A helical minibinder against a DUF1311 protein from Erwiniaceae

The surface covered by the binder, on a DUF1311 domain-containing protein from Erwiniaceae, was formed by helices and adjoining loops. It offered a nonpolar patch of phenylalanine, valine and proline side chains, flanked by polar residues and aspartates. All structures and binding effects described here were computed, and none was measured.

Target sequence: MRARWFTIMGLFLPVLFFFSHSANAAEDCSKKTSDPEVFTCAQSNRAQAEKDLNLEYANAKKRINETFSAQPDVKKEYLSIFLEAQRGWLSYRDNQCKLFAHVADKNSNPYIVFTNNCVAQLDEERTKQLKEIPYD

Starting binder, 72 residues: SDEDFIKEMEEKLKKLHELVLSAPEKHKQKYWMKLFIARYYLSEFKADPANEKYRDKLIENVDEAIKIAESN

Folding the sequences together gives this model.
Amino acid sequence: MRARWFTIMGLFLPVLFFFSHSANAAEDCSKKTSDPEVFTCAQSNRAQAEKDLNLEYANAKKRINETFSAQPDVKKEYLSIFLEAQRGWLSYRDNQCKLFAHVADKNSNPYIVFTNNCVAQLDEERTKQLKEIPYD
Amino acid sequence: SDEDFIKEMEEKLKKLHELVLSAPEKHKQKYWMKLFIARYYLSEFKADPANEKYRDKLIENVDEAIKIAESN
């Protein structure tokens, strides 16, 4: 079956379409008109961004395994460094978002919203970085 | 009265909303965050006016944000 016909027509028309696919566009929660909608929007954006990040981390591990399949000692070292890099990044993310949300009282709804918006944004940025791994 | 206080805060929240809409892009997020915090505490105050912390938090967030924005 040749999905290329749809893709070829899409290539001329949906250059923006590729961009939309990769972004899975997070909603702009500032456009919501009620506080419950803002809360749900931020929570949903974080959930989607976390899902995308976890998927891309798994995909990057698959690419590393394939790239270094003939070099098991190199693969083991690369995967170890990759895990350490991801753990360090998660610590950075969590603390950065605590700074971002600090303007609100801890455990208030605004604190949760600001944390979730911050995490969603940083997860999306990290997902883009992970798509480039491994560097070979 | 609580009704007079709510009316005053709602007028100030309208002013803060206008500041968010007109702010330079680099400041919109900061003003929006203040607006959201203030709306949250106004809603909490309406539901529980006896809780003095909601009144204080609302005043703090609204007045500070407007003063900072108007001084620039």
């Amino acid at each position: 079956m040749r999905a290329r016909w749809f893709t070829i027509m899409g290539l001329f028309l949906p250059v923006l379409f590729f961009f939309s696919h990769s972004a899975n566009a997070a909603e702009d929660c500032s456009k919501k008109t009620s506080d419950p909608e803002v809360f749900t929007c931020a929570q949903s954006n974080r959930a989607q961004a976390e899902k995308d990040l976890n998927l891309e981390y798994a995909n990057a591990k698959k690419r590393i395994n394939e790239t270094f399949s003939a070099q098991p000692d190199v693969k083991k070292e690369y995967l170890s460094i990759f895990l350490e890099a991801q753990r360090g990044w998660l610590s950075y993310r969590d603390n950065q978002c605590k700074l971002f949300a600090h303007v609100a009282d801890k455990n208030s709804n605004p604190y949760i919203v600001f944390t979730n918006n911050c995490v969603a944004q940083l997860d999306e940025e990290r997902t883009k970085q992970l798509k480039e791994i491994p560097y070979d | 009265s609580d009704e007079d206080f709510i009316k005053e805060m709602e007028e100030k929240l309208k002013k803060l909303h206008e500041l968010v809409l007109s702010a330079p892009e680099k400041h919109k997020q900061k003003y929006w965050m203040k607006l959201f915090i203030a709306r949250y505490y106004l809603s909490e105050f309406k539901a529980d006016p006896a809780n003095e912390k909601y009144r204080d938090k609302l005043i703090e967030n609204v007045d500070e944000a407007i003063k900072i924005a108007e001084s620039n």

The binder's second helix supplied all the initial contacts except that of Lys57, in the third helix. Each design added mutations to the baseline, the best binder so far, and was compared with it.

The first design, Tyr41Met + Lys57Asn, replaced both partners of target Asp105, a hydrogen-bonding tyrosine and a salt-bridging lysine. It was predicted to impair binding. The binder shifted, and neither new residue kept a steady contact, probably leaving the carboxylate poorly satisfied.

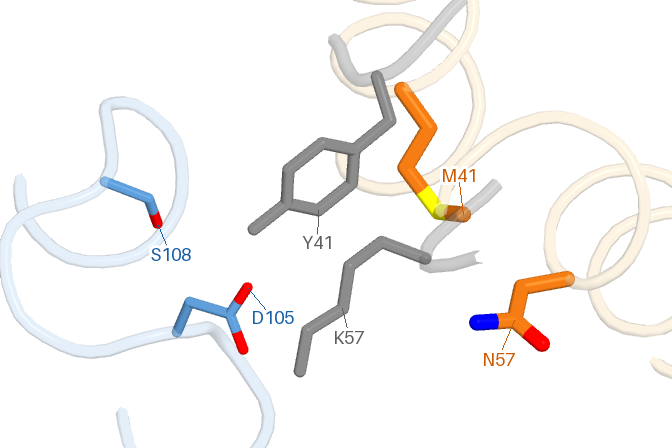
Tyr41Met + Lys57Asn near target Asp105 and Ser108, with old side chains gray, new ones orange and target residues blue. Each close-up shows one of several predicted models, with close polar atoms joined by dashes; the discussion ignores those that don't recur across predictions.

Phe36Trp + Tyr40Pro changed two aromatics: Phe36 lay against target Asp35, Val38, Pro110, Val113 and Phe114, and Tyr40 against target Ser108, Asn109 and Pro110. Predicted binding was greatly reduced. Trp36 lost Pro110 and Val113, while Pro40 reached only Pro110. Lacking an amide hydrogen, proline may also have strained the helix.

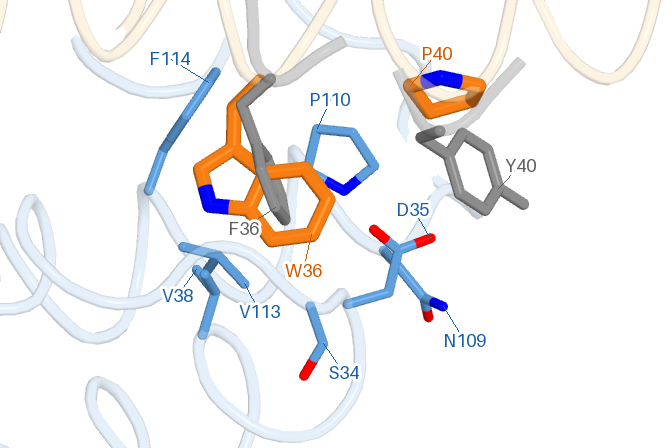
Phe36Trp + Tyr40Pro with target Asp35, Val38, Pro110, Val113 and Phe114.

Tyr40Arg + Lys57Leu removed the ring on target Ser108, Asn109 and Pro110 and the charge paired with target Asp105. The modelled interaction got weaker. Arg40 formed its own salt bridge to Asp105, but Leu57 made no lasting contact and binder Tyr41 lost its hydrogen bond. The new ion pair apparently did not repay the losses.

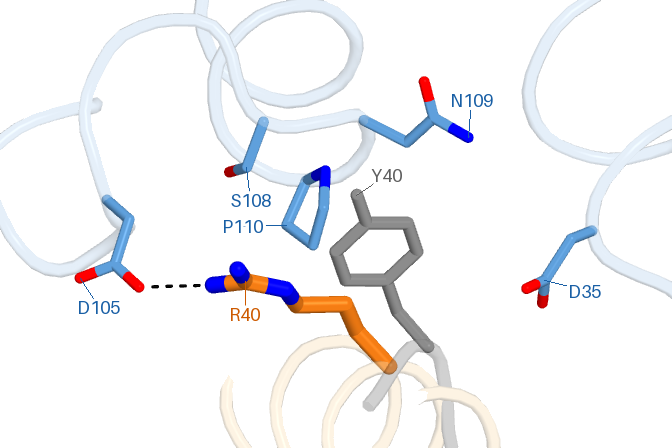
Tyr40Arg with target Asp105, Ser108, Asn109 and Pro110.

Met33Ile + Tyr40Glu altered the methionine on target Phe100 and Phe114 and the tyrosine over target Pro110. The calculation strongly disfavored it, and no reliable complex emerged. Branching at position 33, or an acid near the target's aspartates, could have been responsible.

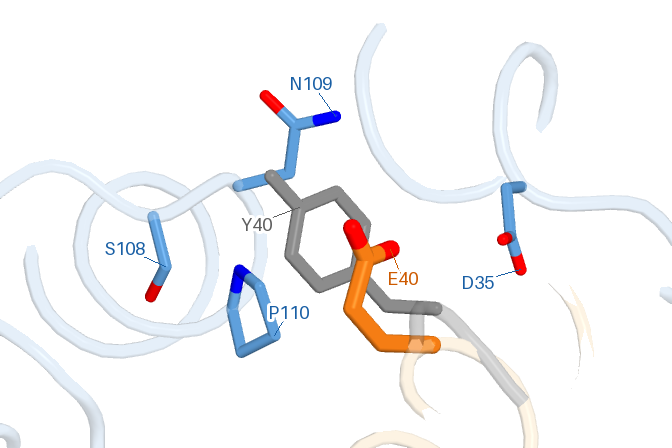
Tyr40Glu with target Asp35, Ser108, Asn109 and Pro110.

In Ile37Leu + Tyr41Thr, the original isoleucine touched target Val103, Ala104, Pro110 and Phe114, and the tyrosine bonded to target Asp105. The pair was expected to hurt binding. Leu37 retained the same partners, whereas Thr41 had none, suggesting that its hydroxyl sat on too short a side chain.

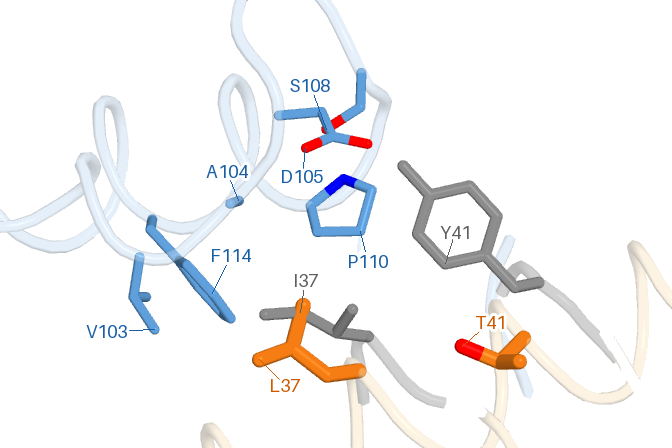
Ile37Leu + Tyr41Thr with target Val103, Ala104, Asp105, Pro110 and Phe114.

Gln29Glu + Met33Gln changed two residues resting on target Phe100, the methionine also meeting target Phe114. The modelled interaction got much weaker. Glu29 stayed on Phe100, but Gln33 kept only Phe114. A carboxylate and an amide probably made a poor cover for the aromatic patch.

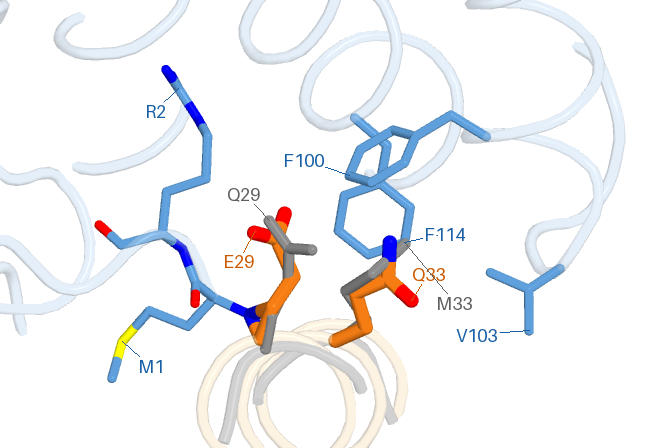
Gln29Glu + Met33Gln with target Phe100, Val103 and Phe114.

Met33Leu + Arg39Glu replaced the methionine on target Phe100 and Phe114 and the arginine paired with target Asp35. It was predicted to impair binding severely, and the binder could not be placed with confidence. Repulsion between Glu39 and Asp35 was plausible, though leucine's branched shape may also have mattered.

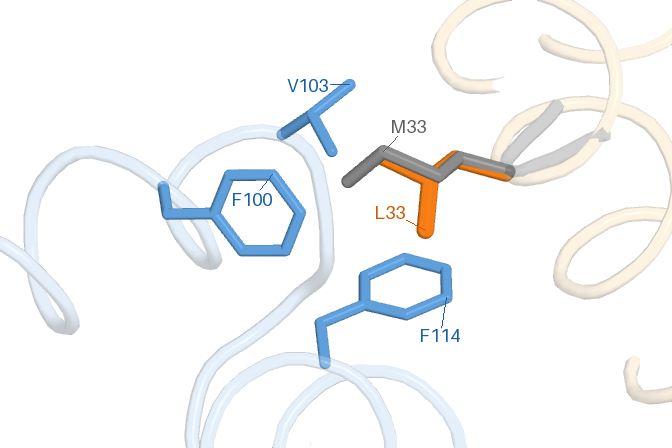
Met33Leu laid onto the baseline pose, with target Phe100, Val103 and Phe114.

Ile37Thr + Tyr40Asp put small polar groups where isoleucine had met target Val103, Ala104, Pro110 and Phe114, and tyrosine target Ser108, Asn109 and Pro110. Predicted binding fell sharply. Thr37 only grazed Pro110 and Phe114, and Asp40 kept Pro110 alone, so lost nonpolar packing was a likely cause.

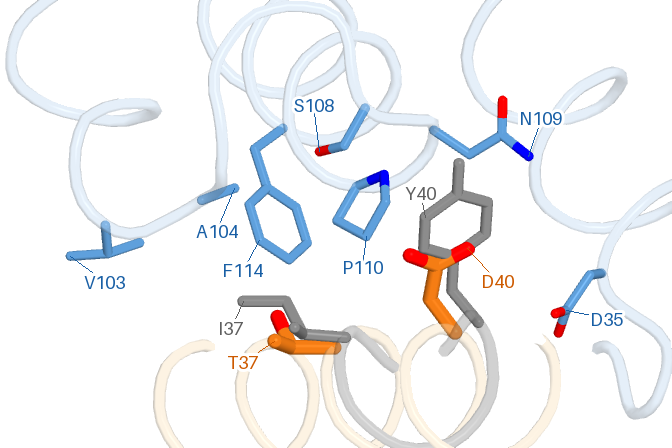
Ile37Thr + Tyr40Asp with target Val103, Ala104, Ser108, Pro110 and Phe114.

Met33Phe + Lys57His placed rings at the contact with target Phe100 and Phe114 and at the salt bridge to target Asp105. The calculation heavily disfavored the pair and gave no dependable pose. Phenylalanine may have been too rigid, and histidine is shorter than lysine and mostly uncharged.

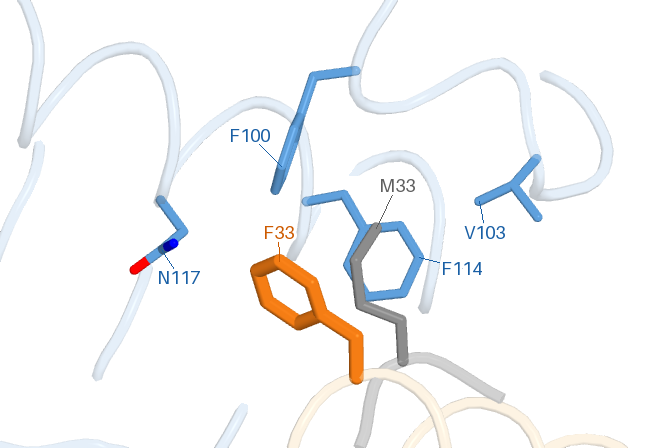
Met33Phe with target Phe100, Val103, Phe114 and Asn117.

Met33Gly + Tyr40Phe removed the side chain on target Phe100 and Phe114 and the hydroxyl from the ring over target Pro110. It was expected to hurt binding badly, and the placement became uncertain. Glycine, which offers little packing and destabilizes helices, seemed the likelier cause, although the mutations were not separated.

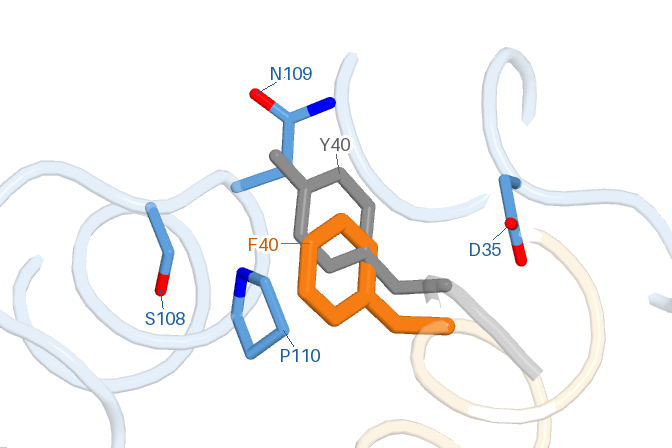
Tyr40Phe with target Asp35, Ser108, Asn109 and Pro110.

Arg39Tyr + Tyr41Phe changed the salt bridge partner of target Asp35 and the hydrogen bond donor to target Asp105. Predicted binding was much reduced, with no trustworthy pose. Tyrosine carries no charge and phenylalanine no hydroxyl, so both polar attachments were presumably compromised.

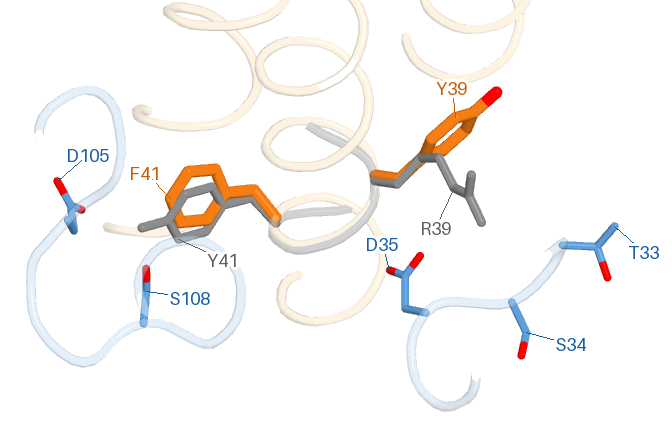
Arg39Tyr + Tyr41Phe laid onto the baseline pose, with target Thr33, Asp35 and Asp105.

Ile37Ser + Arg39Met altered the isoleucine on target Val103, Ala104, Pro110 and Phe114 and the arginine at target Asp35. The modelled interaction got weaker. In a shifted pose, Ser37 merely brushed Pro110 and Phe114, and Met39 scarcely reached target Thr33. Packing and charge pairing had both diminished, and either could explain the result.

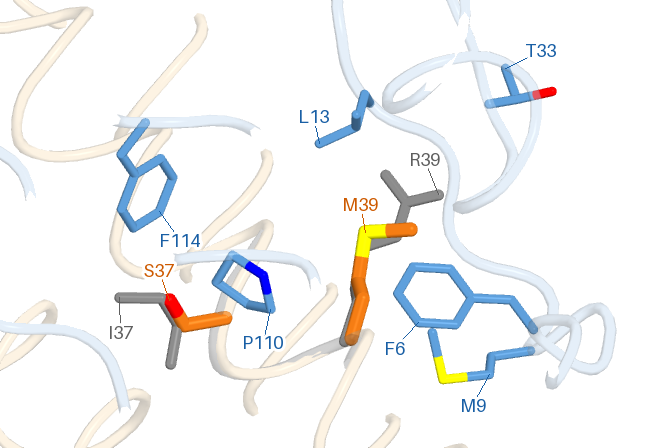
Ile37Ser + Arg39Met, with the old binder laid onto the new pose, near target Thr33, Pro110 and Phe114.

Tyr41Leu + Lys57Val made both partners of target Asp105 aliphatic. It was predicted to impair binding. Neither new side chain settled on the target, consistent with hydrocarbon having little to offer a carboxylate.

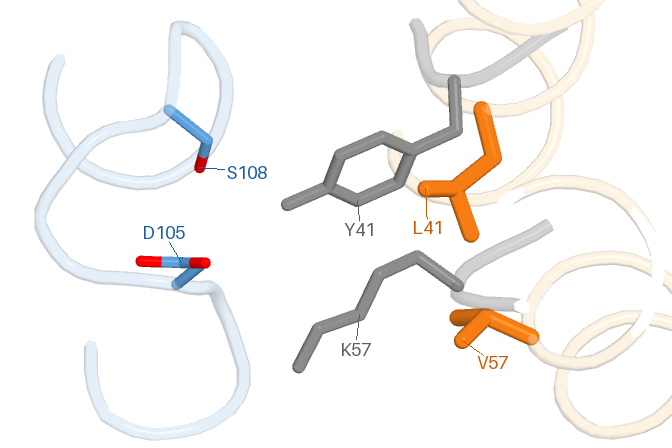
Tyr41Leu + Lys57Val with target Asp105 and Ser108.

Phe36Met + Ile37Phe exchanged neighbors that shared target Pro110 and Phe114. The calculation disfavored it. Phe37 kept the isoleucine's partners, but Met36 lost target Asp35 and Pro110. As the pose shifted, binder Trp32 left Phe114 and binder Tyr41 lost its bond to target Asp105, suggesting that the reshaped center disturbed its surroundings.

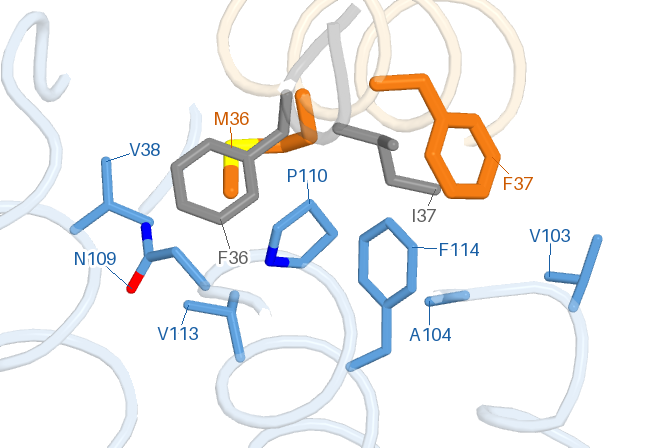
Phe36Met + Ile37Phe with target Val38, Val103, Pro110, Val113 and Phe114.

Gln29Met + Tyr41Ala replaced the glutamine on target Phe100 and the tyrosine bonded to target Asp105. Predicted binding was reduced. Met29 remained on Phe100, but Ala41 made no steady contact, and binder Ile37 slipped off target Ala104 and Pro110. The missing tyrosine was the more probable cause.

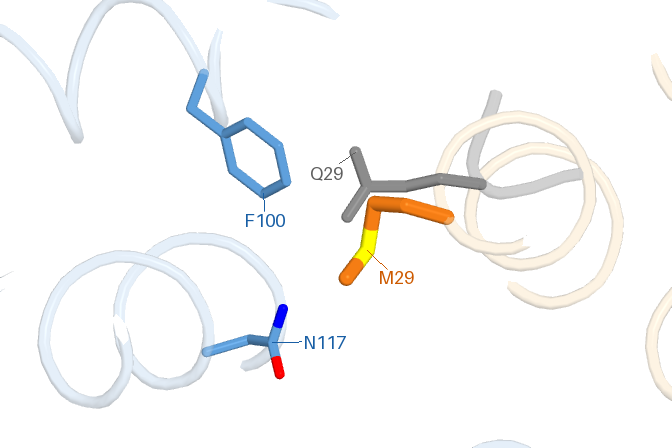
Gln29Met with target Phe100 and Asn117.

Met33Ala + Arg39Tyr shortened the residue on target Phe100 and Phe114 and removed the charge facing target Asp35. It was expected to hurt binding greatly. No convincing complex was found, perhaps because alanine could not span the rings and tyrosine could not replace the ion pair.

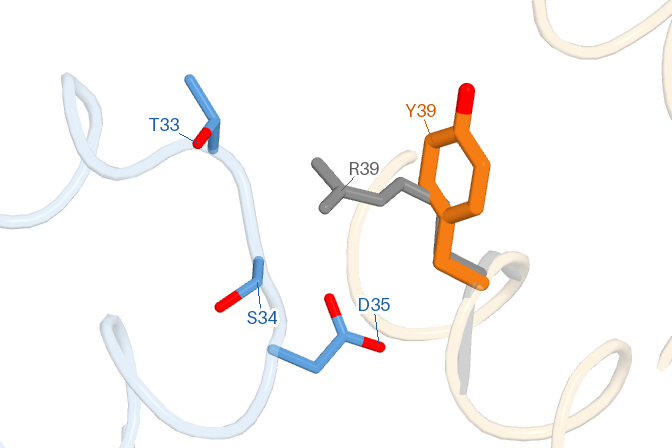
Arg39Tyr laid onto the baseline pose, with target Thr33, Ser34 and Asp35.

Phe36Ile + Tyr40Trp shrank the residue on target Asp35, Val38, Pro110, Val113 and Phe114 and enlarged the one on target Ser108, Asn109 and Pro110. It was predicted to improve binding and became the baseline. Ile36 held Val38, Pro110 and Phe114, while Trp40 covered Ser108 and Pro110. A broad indole suits a proline ring, and the smaller neighbor may have accommodated it.

The pose shifted, breaking binder Lys57's salt bridge. In the binder's first helix, His17 now bonded to the backbone of target Ser30 and touched target Thr33, and Leu21 met target Lys31. These contacts had also arisen in disfavored designs, so they could not alone explain the gain.

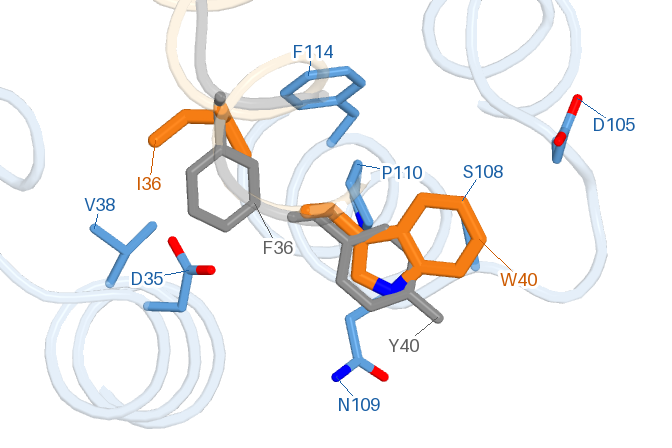
Phe36Ile + Tyr40Trp with target Val38, Ser108, Pro110 and Phe114.

On this baseline, Leu21Met + Trp40Ile changed the leucine against target Lys31 and the indole on target Ser108 and Pro110. The modelled interaction got far weaker, leaving no credible pose, and the baseline stood. Isoleucine probably could not reproduce the broad ring surface, though Met21 may have contributed.

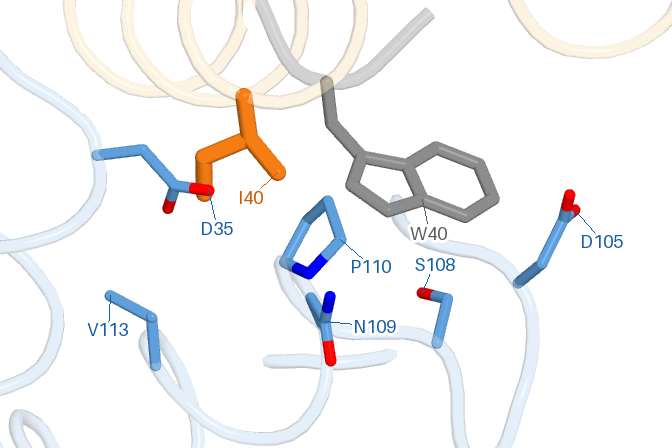
Trp40Ile with target Ser108, Asn109, Pro110 and Val113.

Gln29Met + Met33Lys, on the same baseline, changed the glutamine on target Phe100 and the methionine on target Phe100 and Phe114. The calculation favored it, and both mutations were kept. Met29 lay on Phe100, while Lys33 packed on both rings and hydrogen-bonded to the Phe100 backbone. Binder Arg39 lost its packing on target Asp35. Lysine's long, unbranched chain probably served as methionine's had while adding a polar anchor, but neither mutation was tested alone.

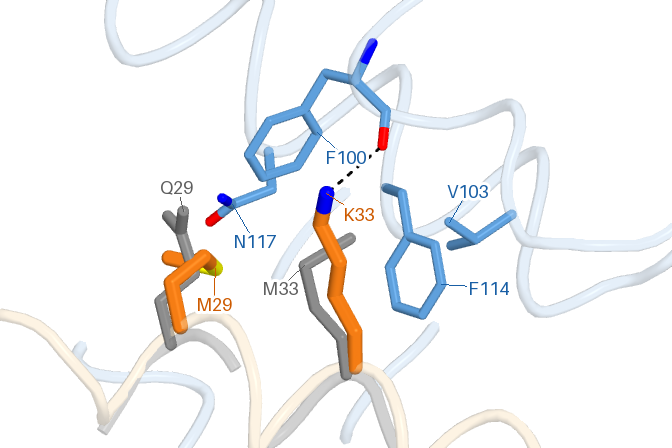
Gln29Met + Met33Lys with target Phe100, Val103, Phe114 and Asn117.

The best design thus carried Gln29Met + Met33Lys + Phe36Ile + Tyr40Trp. Its predicted binding was far better than that of the starting binder, and its interface was modelled with confidence.

Final binder: SDEDFIKEMEEKLKKLHELVLSAPEKHKMKYWKKLIIARWYLSEFKADPANEKYRDKLIENVDEAIKIAESN

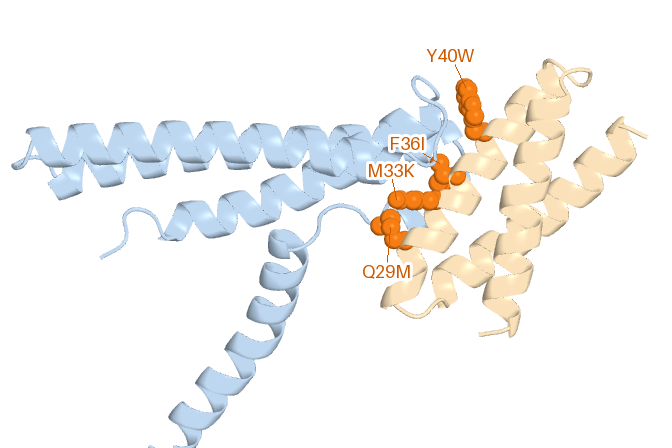
The final complex, with the target pale blue, the binder pale orange and side chains differing from the start as orange spheres.

The predictions favored a nonpolar center with polar attachments around it, though paired mutations left individual contributions uncertain. Binder Trp32, Ile36 and Ile37 surrounded target Phe114, and the favored combination beside target Pro110 was a compact Ile36 with a broad Trp40. Target Phe100 was best served by long, flexible chains, Met29 and Lys33, the latter also bonding to its backbone.

At the edges, the calculation favored keeping binder Tyr41 as a donor to target Asp105, whose salt bridge finally came from binder Lys53 instead of Lys57. Binder Arg39 was also worth keeping, although it ended by bonding to the backbone of target Lys32 and resting on target Thr33 rather than pairing with Asp35. Binder His17 and Leu21 extended the interface over target Ser30, Lys31 and Thr33.

The predictions argued against shorter, branched or aromatic residues at binder position 33, small polar residues at 37, proline or isoleucine at 40, acids at 29, 39 or 40, and loss of the tyrosine at 41.